User: What chemical problem does this site on the peptidoglycan recognition family protein from Longimicrobium sp. pose for a binder?

Expert: Its loops and helices mix greasy side chains with charged and polar groups. A binder has to cover the greasy parts while giving hydrogen-bond partners to any polar atoms it hides from water. All structures and binding outcomes here are computer predictions, judged by how a model scores the interface, and none is measured.

User: The target sequence is: VGPPPNPSAPRPRTMHSLTRLSLALIVAAATAACRPAGAPRPADEPAIVTRAQWGARAPTLPMQPHQPVRITVHHTAGAQDTARSLADKLRALQRFSQEEGTLGDGRIKKAWADIPYHFYIAHDGAVGEGREVGYVGDSNTQYDLRGHVQVVLEGNFENESVTDAQYQSLRRLVAHLARRYRVRPELITGHKDNAPTLCPGQDLYRRLPELRRAGAAGG

The starting design, a 93-residue minibinder, is: MKKPKYKIIVAIEETMTPDGYDDEDDPFVYGLIAYIVDENGKQVKPIKSKQLTKKQAKKARKLLKKYGLDTRLPDSEEEMLKYFKKIIKEVNK

Here is the predicted structure of the unmutated complex.
């Protein structure tokens, strides 16, 4: 029997309209929800720039709900850009995503509701929220997207290396997501494990065994 | 008893980069890919891939045609790997 799903929302309110709700359960919550020595430290959670913080627009089409059960890692295939902010990159990616276009092989890219990835990690390790994680992402390749948490790193990892800052953010994010959604290590994959593509590039793909260990160890 | 039919593919992939869609010169990344799928389209092994320049991709398309791989599929994984390696060697000359 698992614990209840709501044992601690980080809300600005202090009590029970805000509450905790808790309820109340102060003695039961205190016995069950007390912070033991060794509780997860705030520094272990990834810092994520939210949709509101970077100025996301609303999704423009209906999206399909899903339950996250796996993590898939991508690269943008574009060179790392040290001149633009994370927010500018996310807004540009959202604009691109919401417009219809023609791909290089002549296929039509349909307009998508939103950024197709759930998380974006810029070259300097900054992490931004993309599409809300409870909704299925999108892809230019064909595979069953349901259940995937799509994490993209800025870069072309056939030509350049994942930065140390990016990799540290990715490890932390994967451990967090794997713990939160109980993702089994074998379900932490690269895009090329699911579809015929170069993505996520050789330098990132070679790191997957260590990412799987990070997911298993910690959560 | 029906034999499973696998498709064995050597092909060129082109992908437009999201960060490069403002790039006026060439926003695409090219690659030679080699992979095997079952009757349902599911990959049975990790794919092999190598990024190519635009010039190399153009040459690789000509080589695929020269070897007849634009109209037929390799008969085996061994043949797939031979052409994958051969095309990479030729485009690097």
């Amino acid at each position: 029997v698992g614990p209840p799903p709501n044992p601690s929302a980080p809300r600005p309110r202090t009590m029970h309209s805000l509450t905790r709700l808790s309820l109340a359960l102060i003695v039961a919550a205190a016995t069950a929800a007390c912070r033991p020595a060794g509780a997860p430290r705030p520094a272990d959670e990834p810092a994520i720039v939210t949709r509101a913080q970077w100025g996301a627009r609303a999704p423009t089409l209906p999206m399909q709900p899903h339950q996250p059960v796996r993590i898939t890692v991508h690269h943008t295939a574009g060179a790392q850009d040290t001149a633009r902010s994370l927010a500018d990159k996310l807004r540009a990616l959202q604009r691109f995503s919401q417009e219809e276009g023609t791909l290089g092989d002549g296929r039509i890219k349909k307009a998508w509701a939103d950024i197709p990835y759930h998380f974006y990690i810029a070259h300097d390790g900054a992490v931004g929220e993309g599409r809300e994680v409870g909704y299925v992402g999108d892809s230019n390749t064909q595979y069953d997207l349901r259940g995937h948490v799509q994490v993209v790193l800025e870069g072309n990892f056939e030509n350049e290396s994942v930065t140390d800052a990016q990799y540290q953010s990715l490890r932390r994010l994967v451990a967090h997501l794997a713990r939160r959604y109980r993702v089994r290590p074998e379900l932490i994959t690269g895009h090329k494990d699911n579809a015929p593509t170069l993505c996520p590039g050789q330098d990132l793909y070679r790191r997957l065994p260590e990412l799987r260990r990070a997911g298993a160890a910690g959560g | 008893m029906k034999k499973p039919k696998y498709k064995i593919i050597v092909a060129i992939e082109e992908t437009m980069t999201p960060d490069g869609y403002d790039d006026e010169d060439d926003p695409f990344v090219y690659g030679l890919i080699a992979y095997i799928v079952d009757e349902n389209g599911k990959q049975v092994k990790p794919i092999k891939s190598k990024q190519l320049t635009k010039k190399q991709a153009k040459k690789a398309r000509k080589l695929l045609k020269k070897y007849g791989l634009d109209t037929r599929l390799p008969d085996s994984e061994e043949e797939m790997l031979k052409y994958f390696k051969k095309i990479i060697k030729e485009v690097n000359k």

Each mutant is made from the best design so far and compared with it. What does the binder swap Q43->N do?

Expert: Predicted binding is weaker. From a binder loop, Q43 hydrogen-bonds to the backbone of target K192 and A195. Asparagine keeps the amide but is one carbon shorter, so it may fall short of those partners. The mutant has no reliable pose to confirm this.

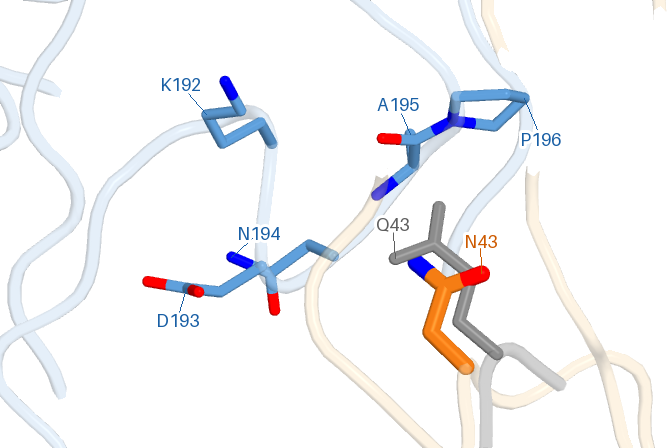
Q43->N near target K192, A195 and P196, with the old side chain gray, the new one orange and target residues blue. The close-ups each come from a single predicted structure, whose polar contacts are dashed; only those that persist from model to model count as bonds in the text.

User: What about Y21->L?

Expert: It is predicted to be harmless, with no real gain. Y21, in a loop, has no consistent partner, whereas leucine rests against target A92. Meanwhile binder Q43 loses its hold on target A195, so the effects may cancel. The starting design stays.

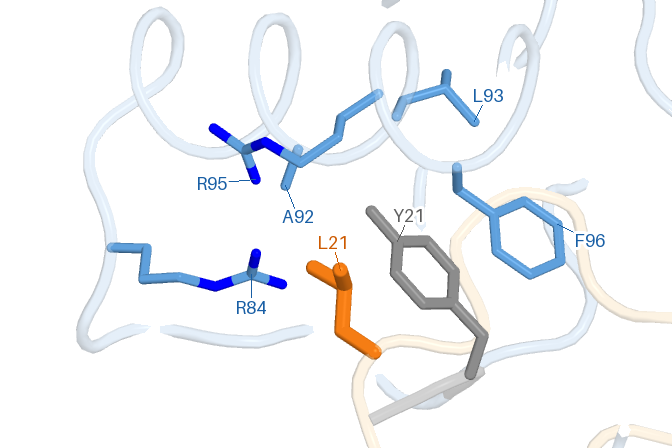
Y21->L beside target A92, L93 and F96.

User: How do E13->D, Y35->F and Q51->E fare together?

Expert: They come out far behind in the prediction. All three sit on binder strands. E13 hydrogen-bonds to target T197 and the L198 backbone, Y35 lies against target P196, and Q51 hydrogen-bonds to target N156 and N159. The swaps shorten the first, remove a hydroxyl from the second and put a negative charge near target E158. With no dependable pose, the blame cannot be divided.

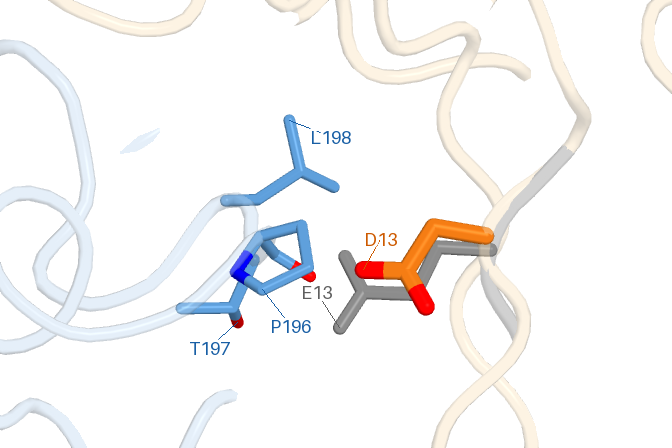
E13->D laid onto the earlier pose, by target P196, T197 and L198.

User: And E14->M with Y21->E and Y35->S?

Expert: This mutant is inferior by the score, and its placement is uncertain. Binder E14 had rested on target G104, while Y21 had no regular contact. Serine is too small to cover target P196 as Y35 does, a plausible cause, though the swaps are not separated.

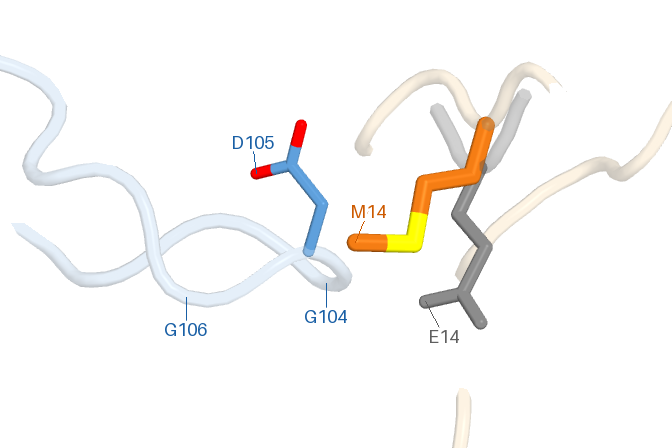
E14->M laid onto the earlier pose, near target G104, D105 and G106.

User: What happens with T17->D, Y21->A and I47->V?

Expert: The modelled interaction gets weaker, and no clear pose emerges. Binder T17, in a loop, nestles against target A77 and G78, which have no charge to compensate an aspartate. Valine also trims the strand residue that leans on target K192 and P196. Either could matter, as could losing the Y21 ring.

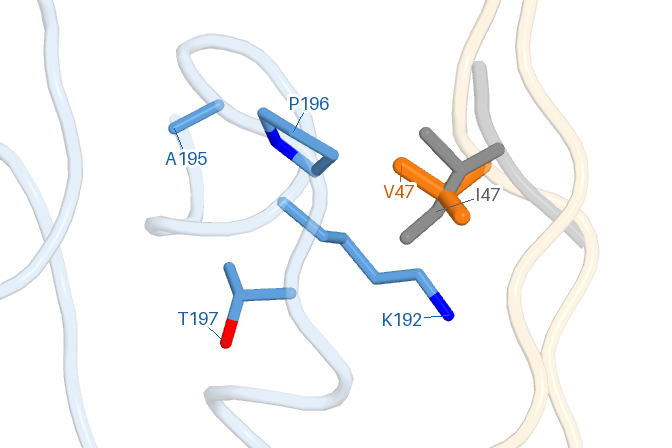
I47->V next to target K192, A195, P196 and T197.

User: What does Y35->D do alone?

Expert: It is predicted to be very harmful. An aromatic face is a good partner for a proline ring such as target P196, and aspartate replaces that face with a small, water-loving charge. This probably explains the loss, although the mutant cannot be placed with confidence.

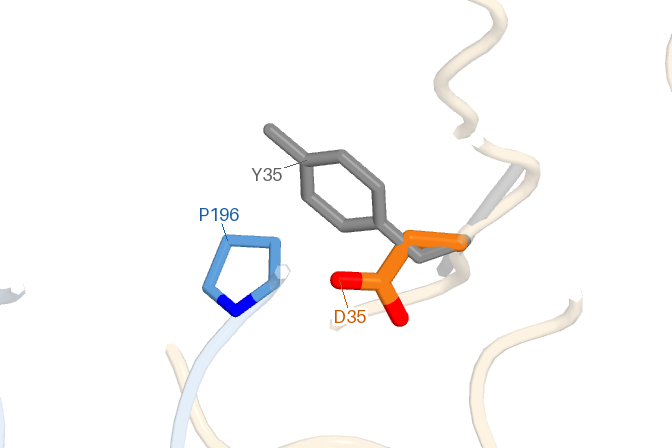
Y35->D laid onto the earlier pose, with target P196.

User: And Q51->R?

Expert: Predicted binding is much weaker, with no trustworthy pose. Arginine might seem a natural partner for target E158, but glutamine both donates and accepts hydrogen bonds with neighbors like target N156 and N159. Arginine is longer and its side chain only donates, so it likely fits that arrangement poorly.

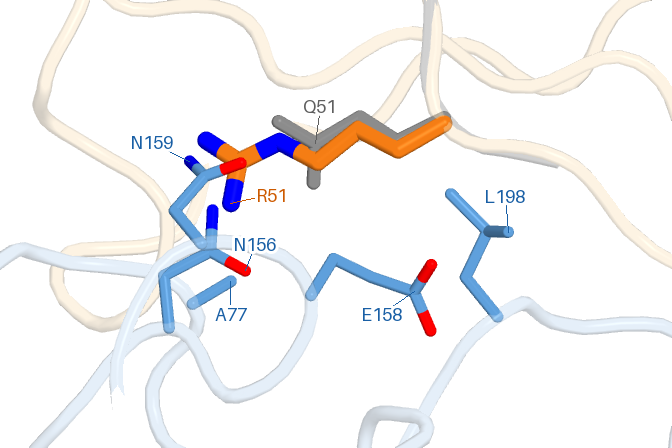
Q51->R laid onto the earlier pose, among target N156, E158, N159 and L198.

User: How does F28->L do?

Expert: It is about level by the score. F28, on a binder strand, covers target L103 and G104, while leucine only grazes target D105 and R107. The binder shifts, and its T17 gains hydrogen bonds to the backbone of target T76 and G78, perhaps making up the difference. The swap is not kept.

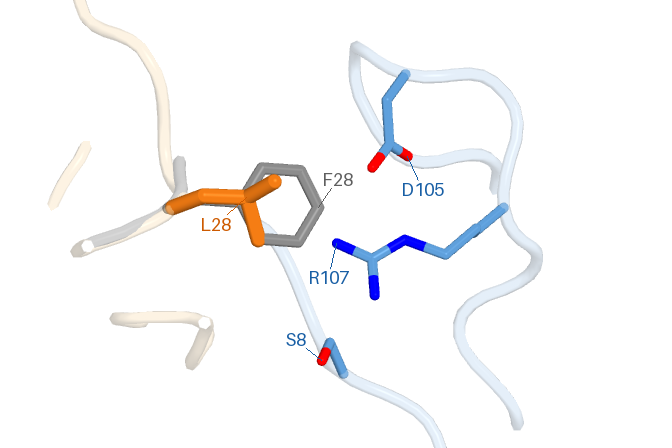
F28->L near target D105 and R107, with the old binder laid onto the new pose.

User: What about T17->N?

Expert: It comes out behind in the prediction, without a settled pose. Asparagine is larger and more polar than threonine, which may suit the close approach to target A77 and G78 badly.

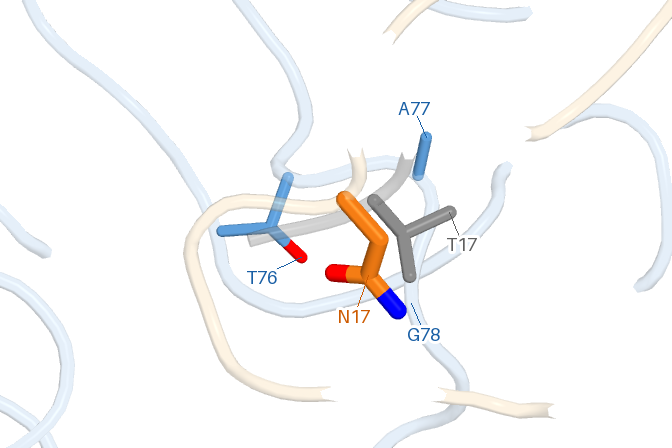
T17->N beside target T76, A77 and G78.

User: What comes of E13->I, D22->A and I33->R?

Expert: The modelled interaction gets much weaker. Isoleucine cannot make the side-chain hydrogen bonds of E13 to target T197 and L198, and arginine brings charge where strand residue I33 meets target P196. Binder D22, in a loop, only brushes target R95. The first two swaps are the likelier culprits, but none is isolated and the pose is unresolved.

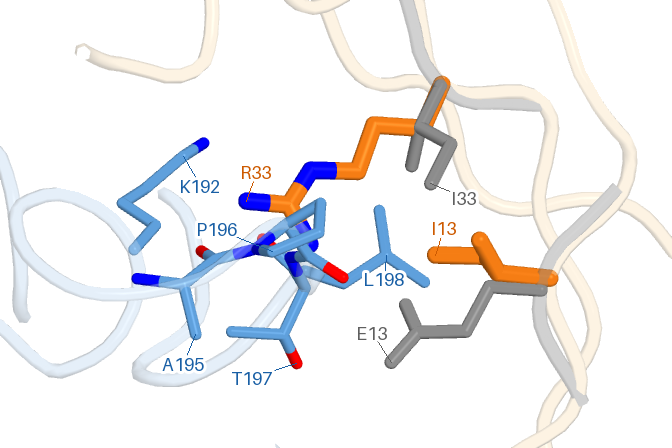
E13->I and I33->R laid onto the earlier pose, near target P196, T197 and L198.

User: And T17->V?

Expert: This mutant is superior by the score and becomes the best design so far. Valine sits against target A77 and G78 just as threonine does, so the contacts alone do not explain the gain. It has nearly the same shape with a methyl in place of the hydroxyl, suggesting that this spot prefers a nonpolar group.

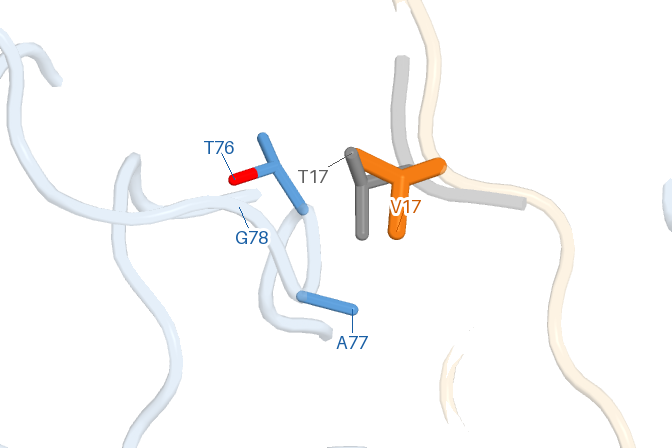
T17->V against target T76, A77 and G78.

User: With V17 in place, what do Y35->I, Q43->L and P46->L do?

Expert: Together they are predicted to be strongly harmful, leaving no credible pose. The aromatic ring over target P196 goes, as does the amide that bonds to the target K192 backbone. Binder P46, on a strand, had only skimmed target Y205. Greasier side chains are not automatically better, though no single swap can be blamed.

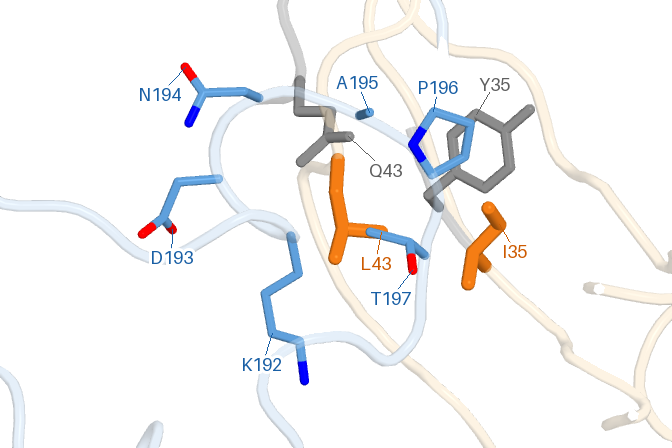
Q43->L and Y35->I by the target stretch from K192 to T197.

User: How about Y35->M?

Expert: The mutant falls far behind in the prediction. Methionine still touches target P196, but binder I33 and I47 both lose that proline, with I33 meeting target T197 instead. The flat, rigid tyrosine may organize this cluster in a way that a flexible chain cannot.

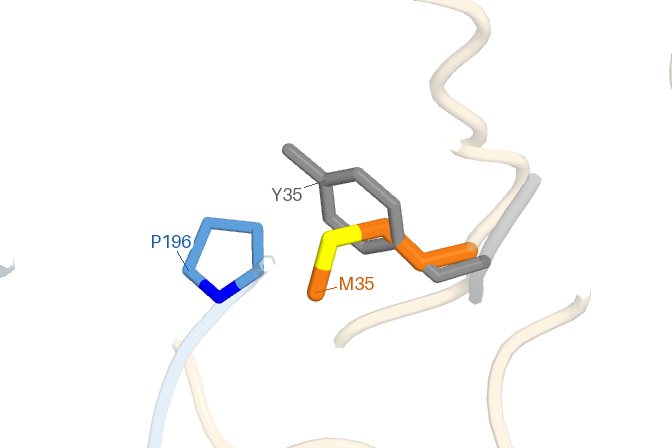
Y35->M next to target P196.

User: What does D19->W do?

Expert: Predicted binding is weaker. In the best design so far, loop residue D19 forms a salt bridge with target R84. Tryptophan gives that up and makes only glancing contact with target A92, so its bulk apparently buys little in return.

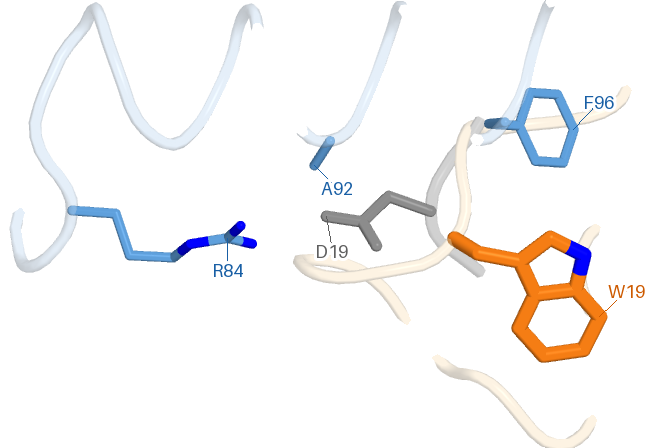
D19->W near target R84, A92 and F96.

User: And M16->A with Q43->D and P46->A?

Expert: This mutant is far inferior by the score. Binder M16 reaches from its loop to target F96 and L103, a greasy patch that alanine could hardly cover. Aspartate at 43 is shorter than glutamine and cannot donate a hydrogen bond to the target backbone. The light touch of P46 may change too. Without a firm pose, these causes remain guesses.

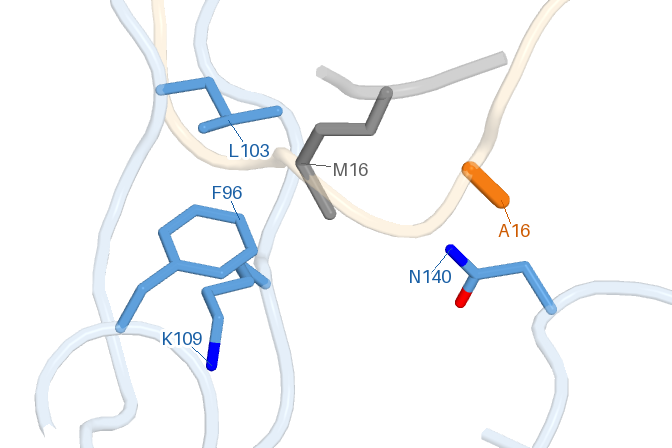
M16->A laid onto the earlier pose, by target F96, L103, K109 and N140.

User: What about D25->E, I33->K and S49->V?

Expert: They make the modelled interaction far weaker, and the pose is uncertain. Binder D25, in a loop, has no lasting contact. Lysine at 33 puts a charge by target P196 and near target K192, while valine removes the hydroxyl with which strand residue S49 bonds to that K192. Either or both could be responsible.

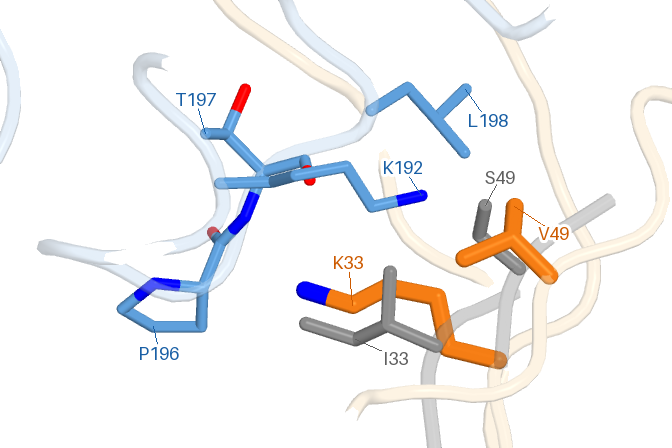
I33->K and S49->V near target K192, P196, T197 and L198.

User: How do V17->A, D19->S and K50->E fare?

Expert: They come out far ahead in the prediction, and all three are carried forward. The new residues touch little: A17 grazes target T76 and G78, S19 grazes target R84 with no salt bridge, and E50, like the lysine before it, skims target L198.

The binder shifts, however. Its M16 gains a backbone-to-backbone hydrogen bond with target T76, its T15 meets target A77, and its E14 meets target F96. In exchange, binder M16 leaves target L103, and binder I47 leaves target K192 and P196. Smaller side chains may let the loop settle closer, but no swap can be credited individually.

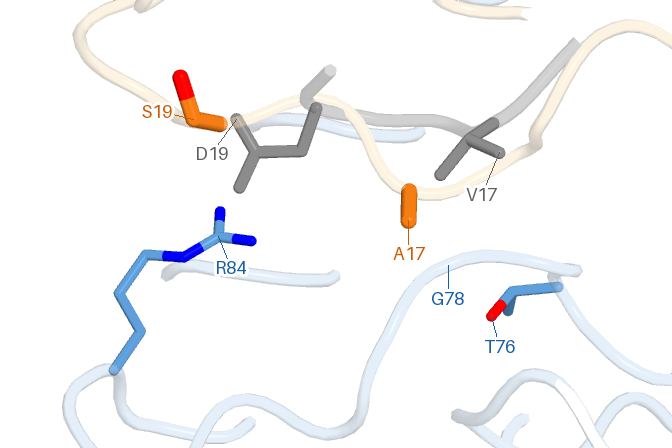
V17->A and D19->S near target T76, G78 and R84, with the old binder laid onto the new pose.

User: What do F28->I, Y35->K and S49->A do on that background?

Expert: Predicted binding is much weaker, and no convincing pose remains. The mutant loses the ring against target L103 and R107, the ring against target P196 and the hydroxyl bonded to target K192. Earlier single swaps make Y35 a suspect, without proving it here.

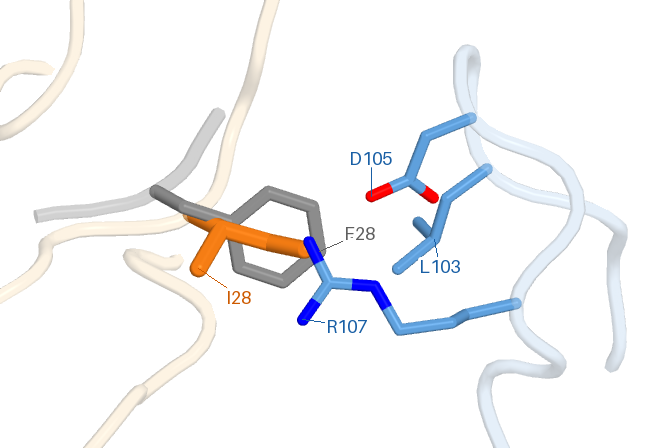
F28->I laid onto the earlier pose, by target L103, D105 and R107.

User: Which design is best overall?

Expert: The one that differs from the start by T17->A, D19->S and K50->E. It is far superior by the score, and its interface is confidently predicted.

Its sequence is: MKKPKYKIIVAIEETMAPSGYDDEDDPFVYGLIAYIVDENGKQVKPIKSEQLTKKQAKKARKLLKKYGLDTRLPDSEEEMLKYFKKIIKEVNK

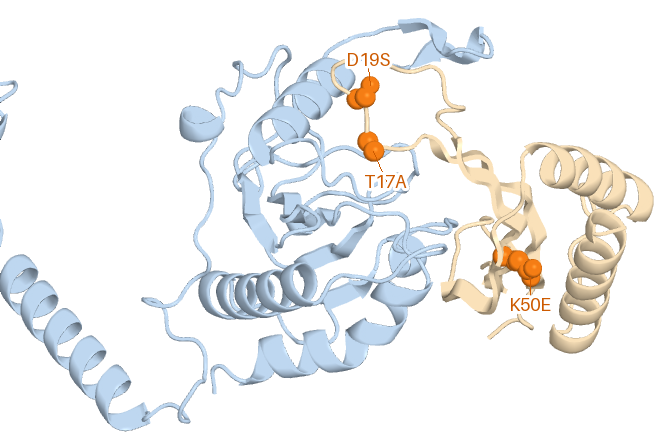
The final complex, target pale blue and binder pale orange, with side chains that differ from the start as orange spheres.

User: So what does this target want from a binder?

Expert: The predictions favor two nonpolar anchors. At one, binder M16 lies among target L93, F96, W112, P116 and Y117, with binder P18 alongside, although neither is varied alone. At the other, binder I9, I33 and Y35 gather around target P196. Tyrosine is favored at 35, where even methionine falls far short.

Around these, they favor polar side chains of the right reach: glutamine at binder 43 for the target K192 backbone, and at 51 for target N156 and N159. Binder E13, bonded to target T197 and L198, and S49, bonded to target K192, look worth keeping, on the evidence of combined swaps only. Binder 17 does best small and nonpolar, and the salt bridge from 19 is dispensable in the shifted pose. Leucine is tolerated at 21 or 28 in the starting design.

The predictions argue against charge beside target P196, a shorter amide at binder 43, arginine at 51, larger polar groups at 17 and tryptophan at 19.